# Fitting a minibinder to the helices of APR03_000609

A surface that mixes hydrocarbon with charge poses an awkward problem: a partner must cover the greasy patches without stranding polar groups away from water. The helical site on APR03_000609, a nucleoid-associated protein from Promicromonospora, presented such a mixture, with leucines, isoleucines and methionines set among arginines and other polar residues.

Target sequence: MSTTPEFDVKALAAQTRQMQESMARARERIEQLQATGNDGTGMVTATVGGDGRVLSLRIDPSVIDPTRPDVVEDLVVAATNTAIDALRDLHAESIGAVTEQIGGLLDGLDGSPFGGAGHVPPPEQHR

Starting binder, 64 residues: SSRRRLRRRFRRIERRFAELLRALEEAEARGDYDSPELRRLASEDARLADDFIEYLYELQRALS

Predicted starting complex, target first:
């Protein structure tokens, strides 16, 4: 007679495969993330990639004034910083989703007949 | 760079999961349902998942 199916070796192997697949998908998503930001007026738009590099800038010619280079310089800084902030938000969202998914899989293992191999408490956050 | 170090850490975790999955599939083929070996494998599975969560926190810090 079978015990509960969720705690046999077949169920554990399936959960392990699901975790492995989730890890691979999360890595791919995080590596492919890009974000855009603008200067607030839309005259300058910056795009940044997952490694933190600036991938592109689009500058409306109307803000290019050779007698006032400080104007476009300020707009580029604003757009770039906005794009970096947006990328941080996307990373946090993606990591949060994976953490919740893995936490759900660990909760299933806690109820397994093979023991309550509870997860390690999260490490203290760095500031 | 810190991104290169983090990538290596992720690959180590990935290899450990692959090895664990093979061990679980072998235990499945043997029909092993209640043994100290399965308890160790289940514990290793949970530890590896926790290691990945810790990696994600480290990655988040490196990107912020």
């Amino acid at each position: 007679m079978s015990t509960t199916p969720e705690f046999d070796v077949k169920a554990l192997a399936a959960q392990t495969r699901q975790m492995q697949e989730s890890m691979a998908r999360a890595r791919e998503r995080i590596e492919q993330l890009q974000a855009t930001g603008n200067d607030g007026t839309g005259m300058v738009t910056a795009t940044v990639g997952g490694d933190g590099r600036v991938l592109s800038l689009r500058i409306d010619p109307s803000v290019i004034d050779p007698t006032r280079p400080d104007v476009v310089e300020d707009l580029v800084v604003a757009a770039t910083n906005t794009a970096i902030d947006a990328l941080r938000d996307l990373h946090a969202e993606s990591i949060g989703a994976v953490t919740e998914q893995i936490g759900g899989l660990l909760d299933g293992l806690d109820g397994s007949p093979f023991g309550g191999a509870g997860h390690v408490p999260p490490p203290e956050q760095h500031r | 760079s810190s991104r290169r170090r983090l990538r290596r850490r992720f690959r180590r975790i990935e290899r450990r999961f692959a090895e664990l999955l093979r061990a679980l599939e072998e235990a499945e083929a043997r029909g092993d349902y209640d043994s100290p070996e399965l308890r160790r494998l289940a514990s290793e599975d949970a530890r590896l998942a926790d290691d990945f969560i810790e990696y994600l926190y480290e990655l988040q810090r490196a990107l912020s």

Nothing was tested at the bench, so all structures and effects on binding are model predictions.

The binder had two helices joined by a loop. Each mutant was made from the best design so far, the incumbent, and compared with it. Substitutions always refer to the binder.

## The faces of the two helices

The binder carrying F17S+L38V+R61K was predicted to match the incumbent, the starting design. In helix 1, F17 had rested against target T16, M19 and M23, whereas the small serine only grazed that patch. In helix 2, position 38 traded target V9 for F7, and position 61 made no lasting contact. The contacts did not explain why losing the ring cost so little.

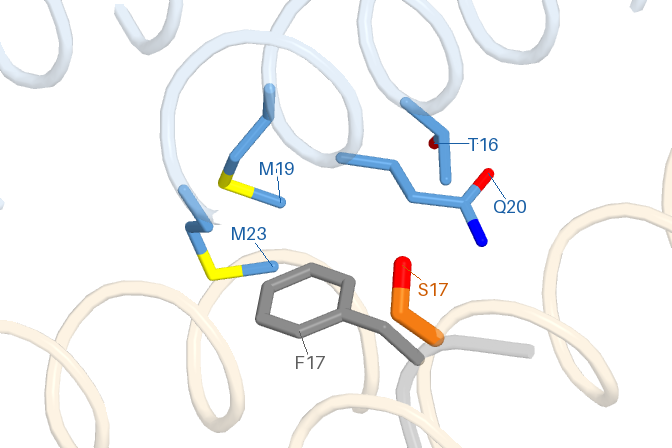
F17S near target T16, M19, Q20 and M23, with the old side chain gray, the new one orange and target residues blue. Throughout, dashed lines are the polar contacts of just the one model drawn; the text counts only contacts that most of the models share.

Predicted binding by the S43A+F52Y+E54W mutant resembled that of the incumbent. Tyrosine at 52 kept the phenylalanine's contacts with target M23, V98 and I102, suggesting room for a hydroxyl. Neither A43 nor W54 engaged the target steadily, so the tryptophan's large surface went unused.

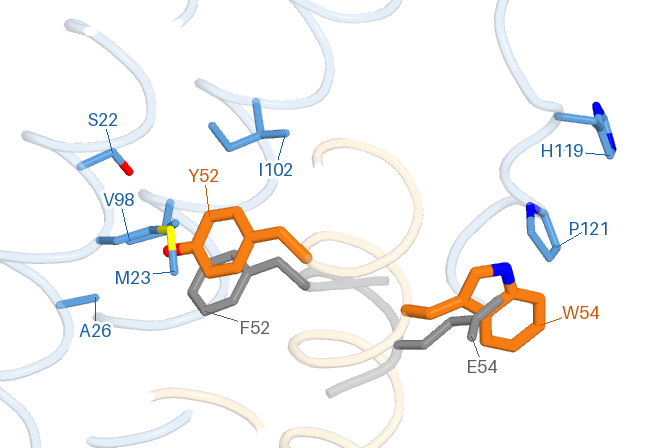
F52Y and E54W, with target residues including M23, A26, V98, I102 and H119.

In silico, R22A left affinity essentially unchanged. This helix 1 position had no steady partner on the target as either arginine or alanine. The starting design remained the incumbent.

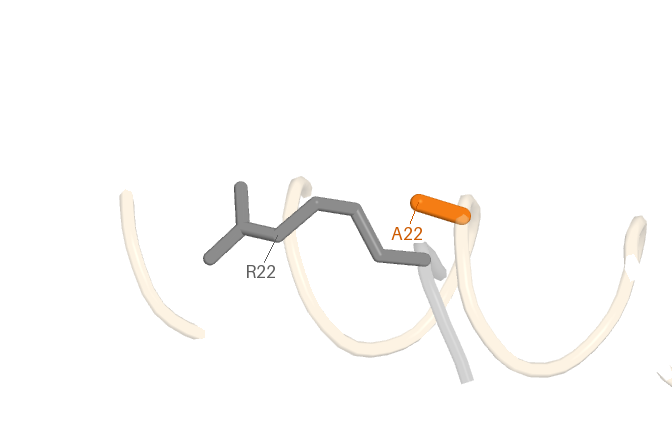
R22A, with no target residue close enough to draw.

## The middle and end of helix 2

The D45Q mutant was predicted to bind more tightly than the incumbent and took its place. Aspartate had lain against target L12 and hydrogen-bonded to T16. Glutamine kept that bond and reached target M19, while binder A42 took up the contact with L12. A carboxylate is costly to strip of water, so a neutral group probably suited these largely nonpolar surroundings better.

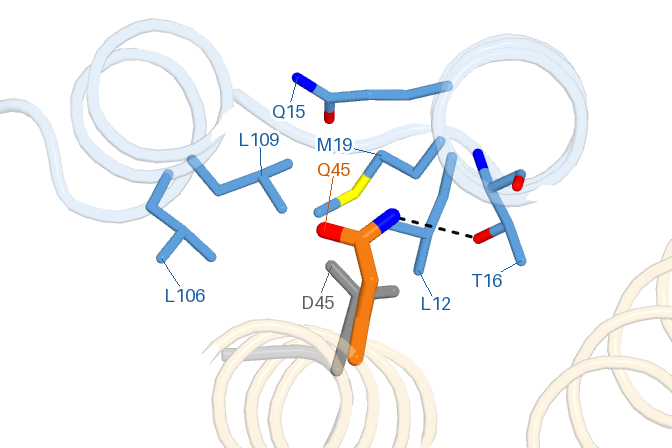
D45Q among target L12, Q15, T16, M19, L106 and L109.

With Q60L, predicted recognition of the target was better, and this substitution was also carried forward. Glutamine had lain against target A92 and I95; leucine held both and added H91. The likely benefit was that a branched hydrocarbon could cover this patch without burying an amide in need of hydrogen bonds.

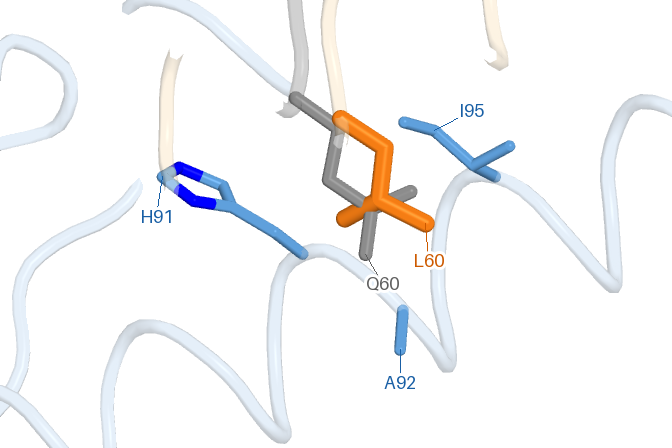
Q60L beside target H91, A92 and I95.

The binder carrying E58A+L59Q+L63I outperformed the incumbent in predicted binding and succeeded it. L63 had touched target H91, whereas isoleucine also reached L87 and R88. Position 59 went from brushing target I30 to lying against H91, and position 58 stayed out of contact.

Nearby, binder L56 gained target I30 and a backbone hydrogen bond to H91 but lost V98, and binder S64 lost a backbone bond to R88. The helix end may have settled more snugly, although no single substitution could be credited.

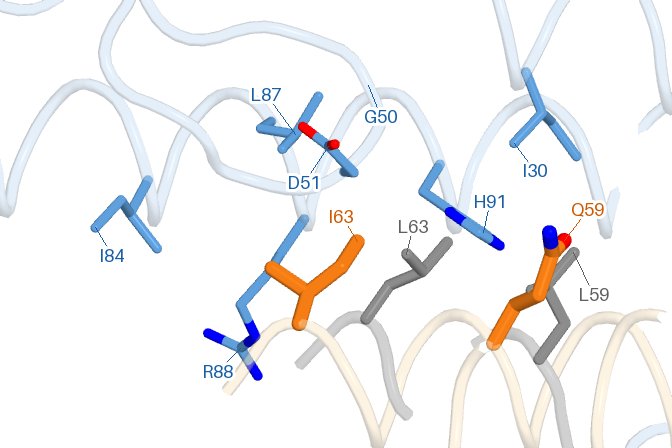
L63I and L59Q, with target residues including I30, I84, L87, R88 and H91.

Predicted binding by the I13V+E28N+L60F mutant trailed that of the incumbent, so it was discarded. L60 had by now spanned target R88, H91, A92 and I95, but phenylalanine held only R88 and H91. Binder residues 56, 59 and 63 also lost contacts, as though the rigid ring had disturbed the helix end. Position 13 stayed marginal, but N28 lost target K10, so L60F could not be blamed alone.

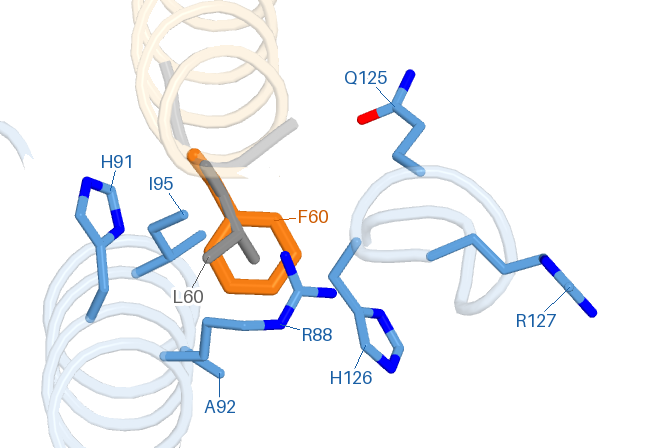
L60F, with target residues including R88, H91, A92 and I95.

## Polar positions and the rim

In silico, F10Y+E25A+Q45S made little difference to affinity. Tyrosine lay against target R27 as phenylalanine had, and A25 gave up only a faint contact with target R17. Serine at 45 lost target M19 and L106 but kept the hydrogen bond to T16. This suggested that the earlier gain from D45Q owed more to removing the charge than to glutamine's reach.

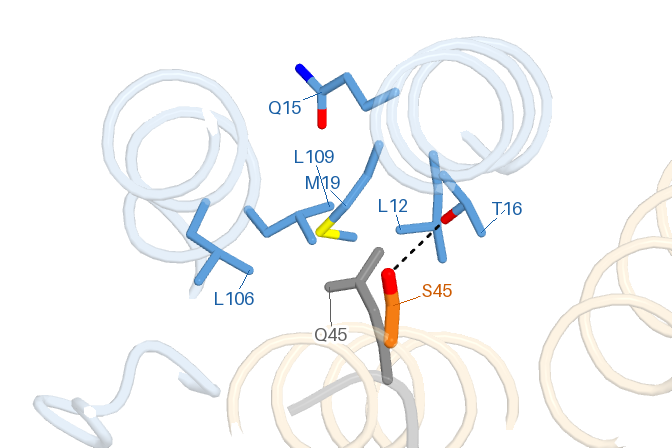
Q45S among target L12, Q15, T16, M19, L106 and L109.

The S64D mutant was predicted to bind about as tightly as the incumbent. The terminal serine had only skimmed target R88, and aspartate formed a salt bridge with it. At a chain end, competition from water and the cost of ordering flexible groups may cancel the benefit of such a pair.

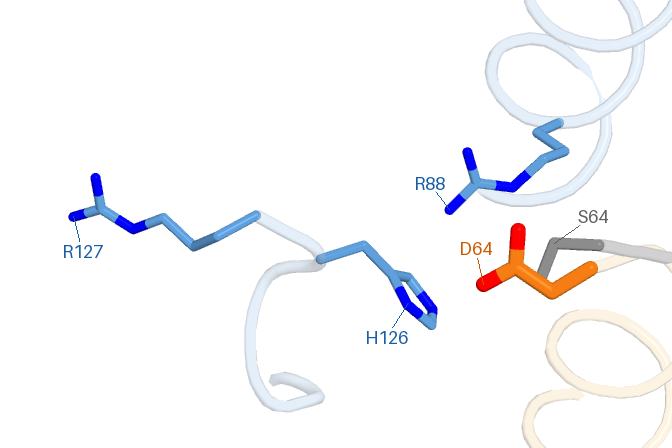
S64D near target R88, H126 and R127.

In the D50G mutant, predicted recognition was intact. Aspartate in helix 2 had leaned on V120, in a target loop, and glycine scarcely reached it. That contact apparently contributed little.

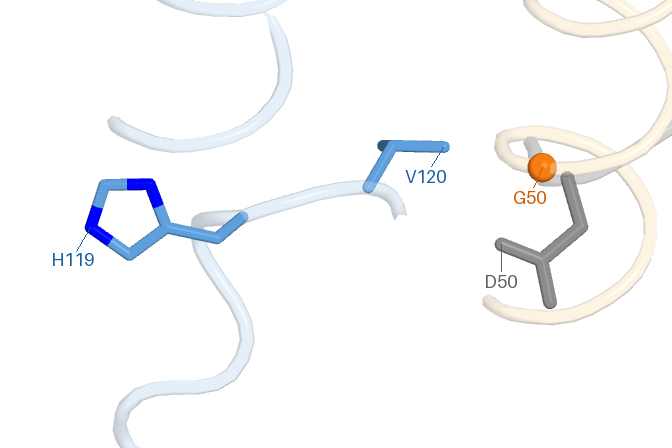
D50G beside target H119 and V120.

The binder carrying A27M+D50H+R61T also matched the incumbent in predicted binding. Methionine made fuller contact with target V9 than alanine had, while histidine at 50 loosened the contact with target V120. Position 61 exchanged a glancing touch on target Q125 for one on R88. These peripheral changes were either minor or offset one another.

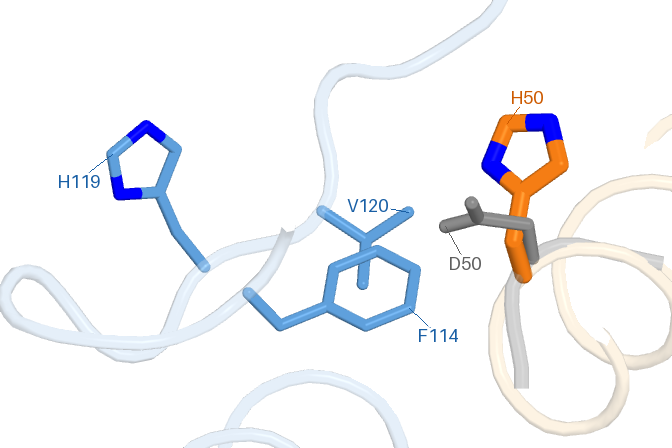
D50H near target F114, H119 and V120.

## The early turns of helix 1

Predicted binding by the S2R mutant resembled that of the incumbent. Neither serine nor arginine held on to the target, so the added charge had no steady partner there.

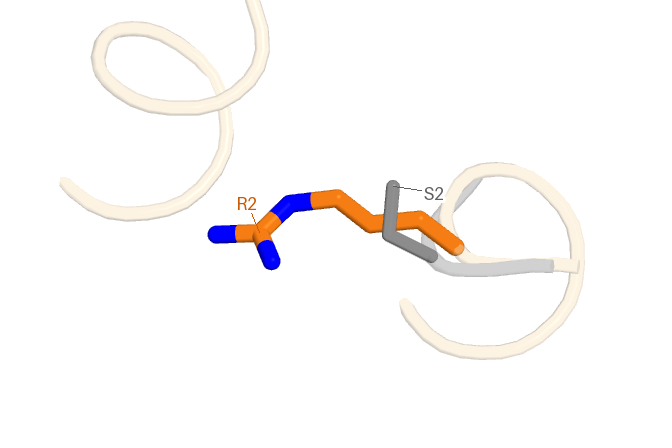
S2R, with no target residue near enough to show.

In silico, F10I did not appreciably alter affinity. Isoleucine lay against target R27 in place of the ring, implying that this contact did not require an aromatic side chain. Binder E14 gained a salt bridge to R27 and binder F52 also met that arginine, while binder F17 lost target Q20, all without net benefit.

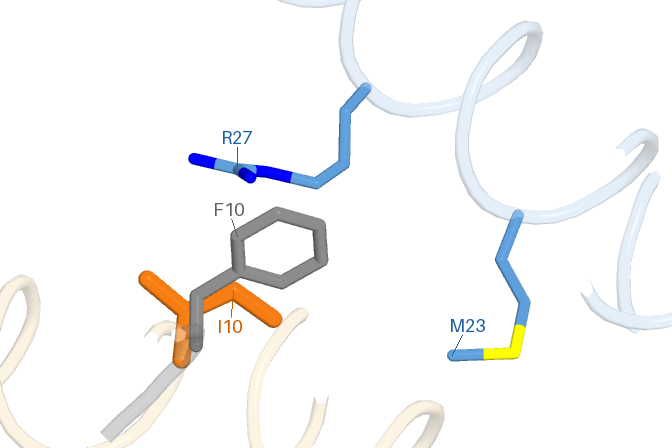
F10I beside target M23 and R27.

The E14D mutant was predicted to bind as tightly as the incumbent. Glutamate had no steady contact in the incumbent, and the shorter aspartate merely brushed target Q20. The charge was conserved and little else changed.

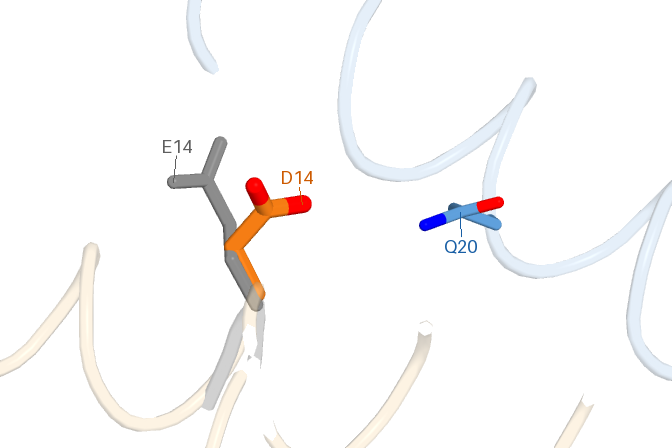
E14D near target Q20.

## Around target I30 and the flanking charges

In the L56Y mutant, predicted recognition was far poorer. Leucine in helix 2 had bridged target I30 and I95, with its backbone hydrogen-bonded to H91. Tyrosine kept both isoleucines and reached target R27, but the backbone bond disappeared, as did binder Q59's contact with H91. The larger, hydroxyl-bearing ring probably fitted this nonpolar space badly and displaced the neighboring turn.

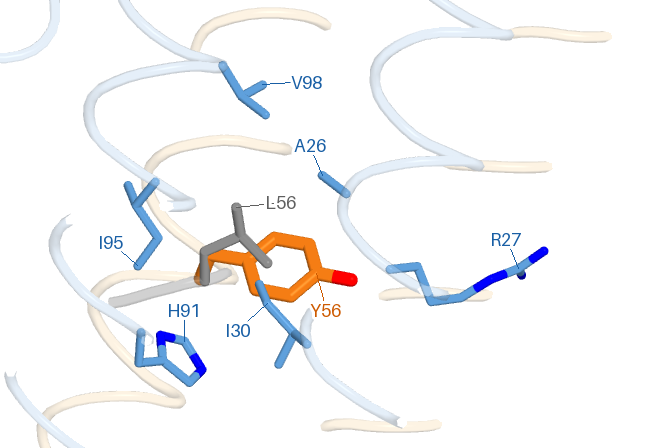
L56Y among target A26, R27, I30, H91, I95 and V98.

The binder carrying F10E+R39N+S64E was predicted to match the incumbent. E10 kept the contact with target R27 and added a salt bridge, as did binder E14. Meanwhile, N39 gave up the arginine's salt bridge to target E6, binder L38 lost target F7, and E64 only skimmed target R88. Gains and losses may have balanced, or each may have been small.

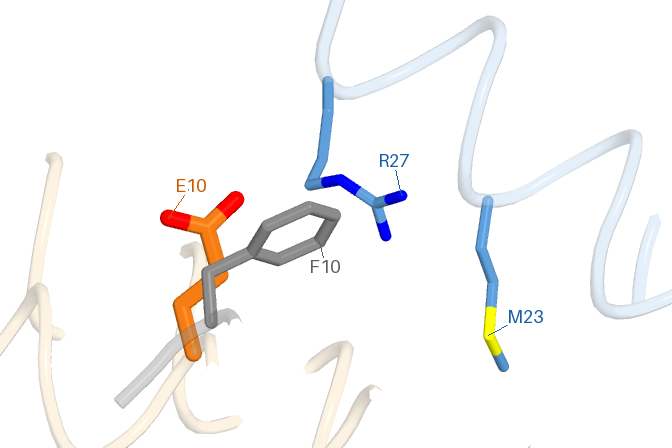
F10E beside target M23 and R27.

Predicted binding by the L56Q mutant trailed that of the incumbent, though less severely than with L56Y. Glutamine retained target I95 but lost I30 and the backbone bond to H91. Since it is close to leucine in size, excess bulk could hardly explain both results. The position appeared to need nonpolar character as well as the proper shape.

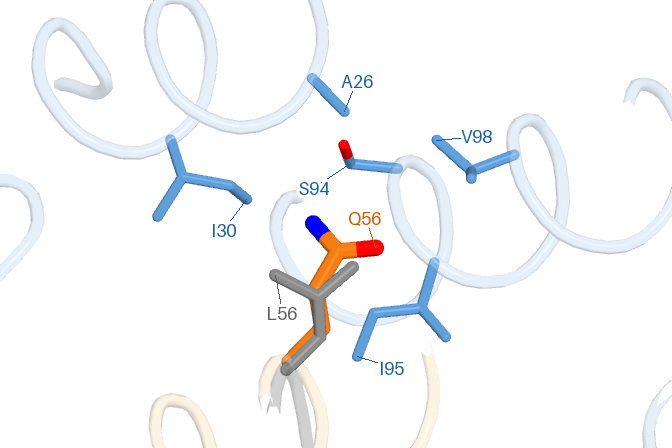
L56Q among target A26, I30, S94, I95 and V98.

In silico, Q59V left affinity much the same. Valine barely reached target H91, on which glutamine had rested, and the backbone bond from binder L56 to H91 was lost. Neither interaction therefore seemed essential, which pointed to side-chain fit as the likelier problem in the position 56 mutants.

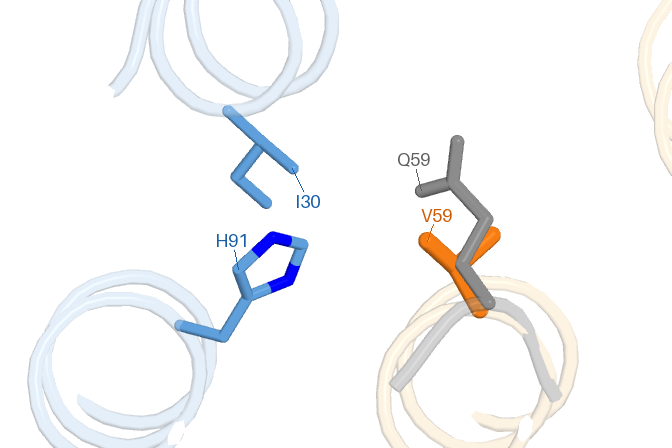
Q59V near target I30 and H91.

The F10Y+A27K+R39K mutant was predicted to bind about as tightly as the incumbent. Y10 again lay against target R27, and K27, like alanine, only grazed target V9. Lysine at 39 preserved the salt bridge to target E6 and added contact with F7, a conservative exchange that brought no clear advantage.

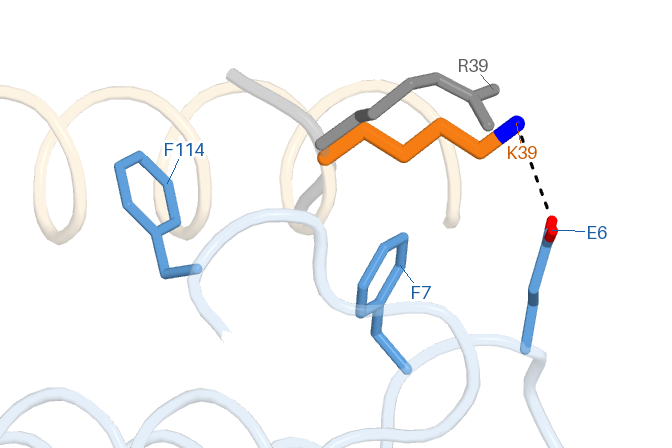
R39K near target E6, F7 and F114.

## The complete interface

The best design carried D45Q+E58A+L59Q+Q60L+L63I. It was predicted to bind far better than the starting design, with a confidently modelled interface.

Final binder: SSRRRLRRRFRRIERRFAELLRALEEAEARGDYDSPELRRLASEQARLADDFIEYLYAQLRAIS

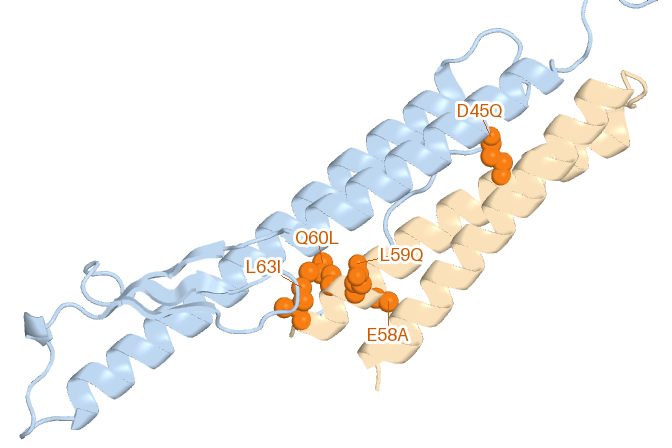
The whole final complex, with the target pale blue, the binder pale orange and side chains that differ from the start as orange spheres.

## What this target wants

The predictions favored branched aliphatic side chains near the end of binder helix 2. Leucine at 56 bridged target I30 and I95, and leucine at 60 covered target R88, H91, A92 and I95. Isoleucine at 63 extended the patch to target L87, although its contribution was never isolated. At binder position 45, they favored a neutral hydrogen-bonding partner for target T16: glutamine, or serine in the one combination tried.

Binder F17, L20, L21 and L24 lined the target helix from L12 to M23, while F52, I53 and Y57 supplied further nonpolar contact. Most of these were never varied, and mutants containing F17S or F52Y held their ground, so their individual importance remained uncertain.

The changes to avoid, by these predictions, were tyrosine or glutamine at 56, a return to aspartate at 45 or glutamine at 60, and possibly phenylalanine at 60. Binder positions 2, 10, 14, 22, 50 and 64 tolerated the substitutions tried, and added salt bridges at the rim brought no clear gain. The predictions favored close nonpolar fit and an uncharged hydrogen bond over extra bulk or charge.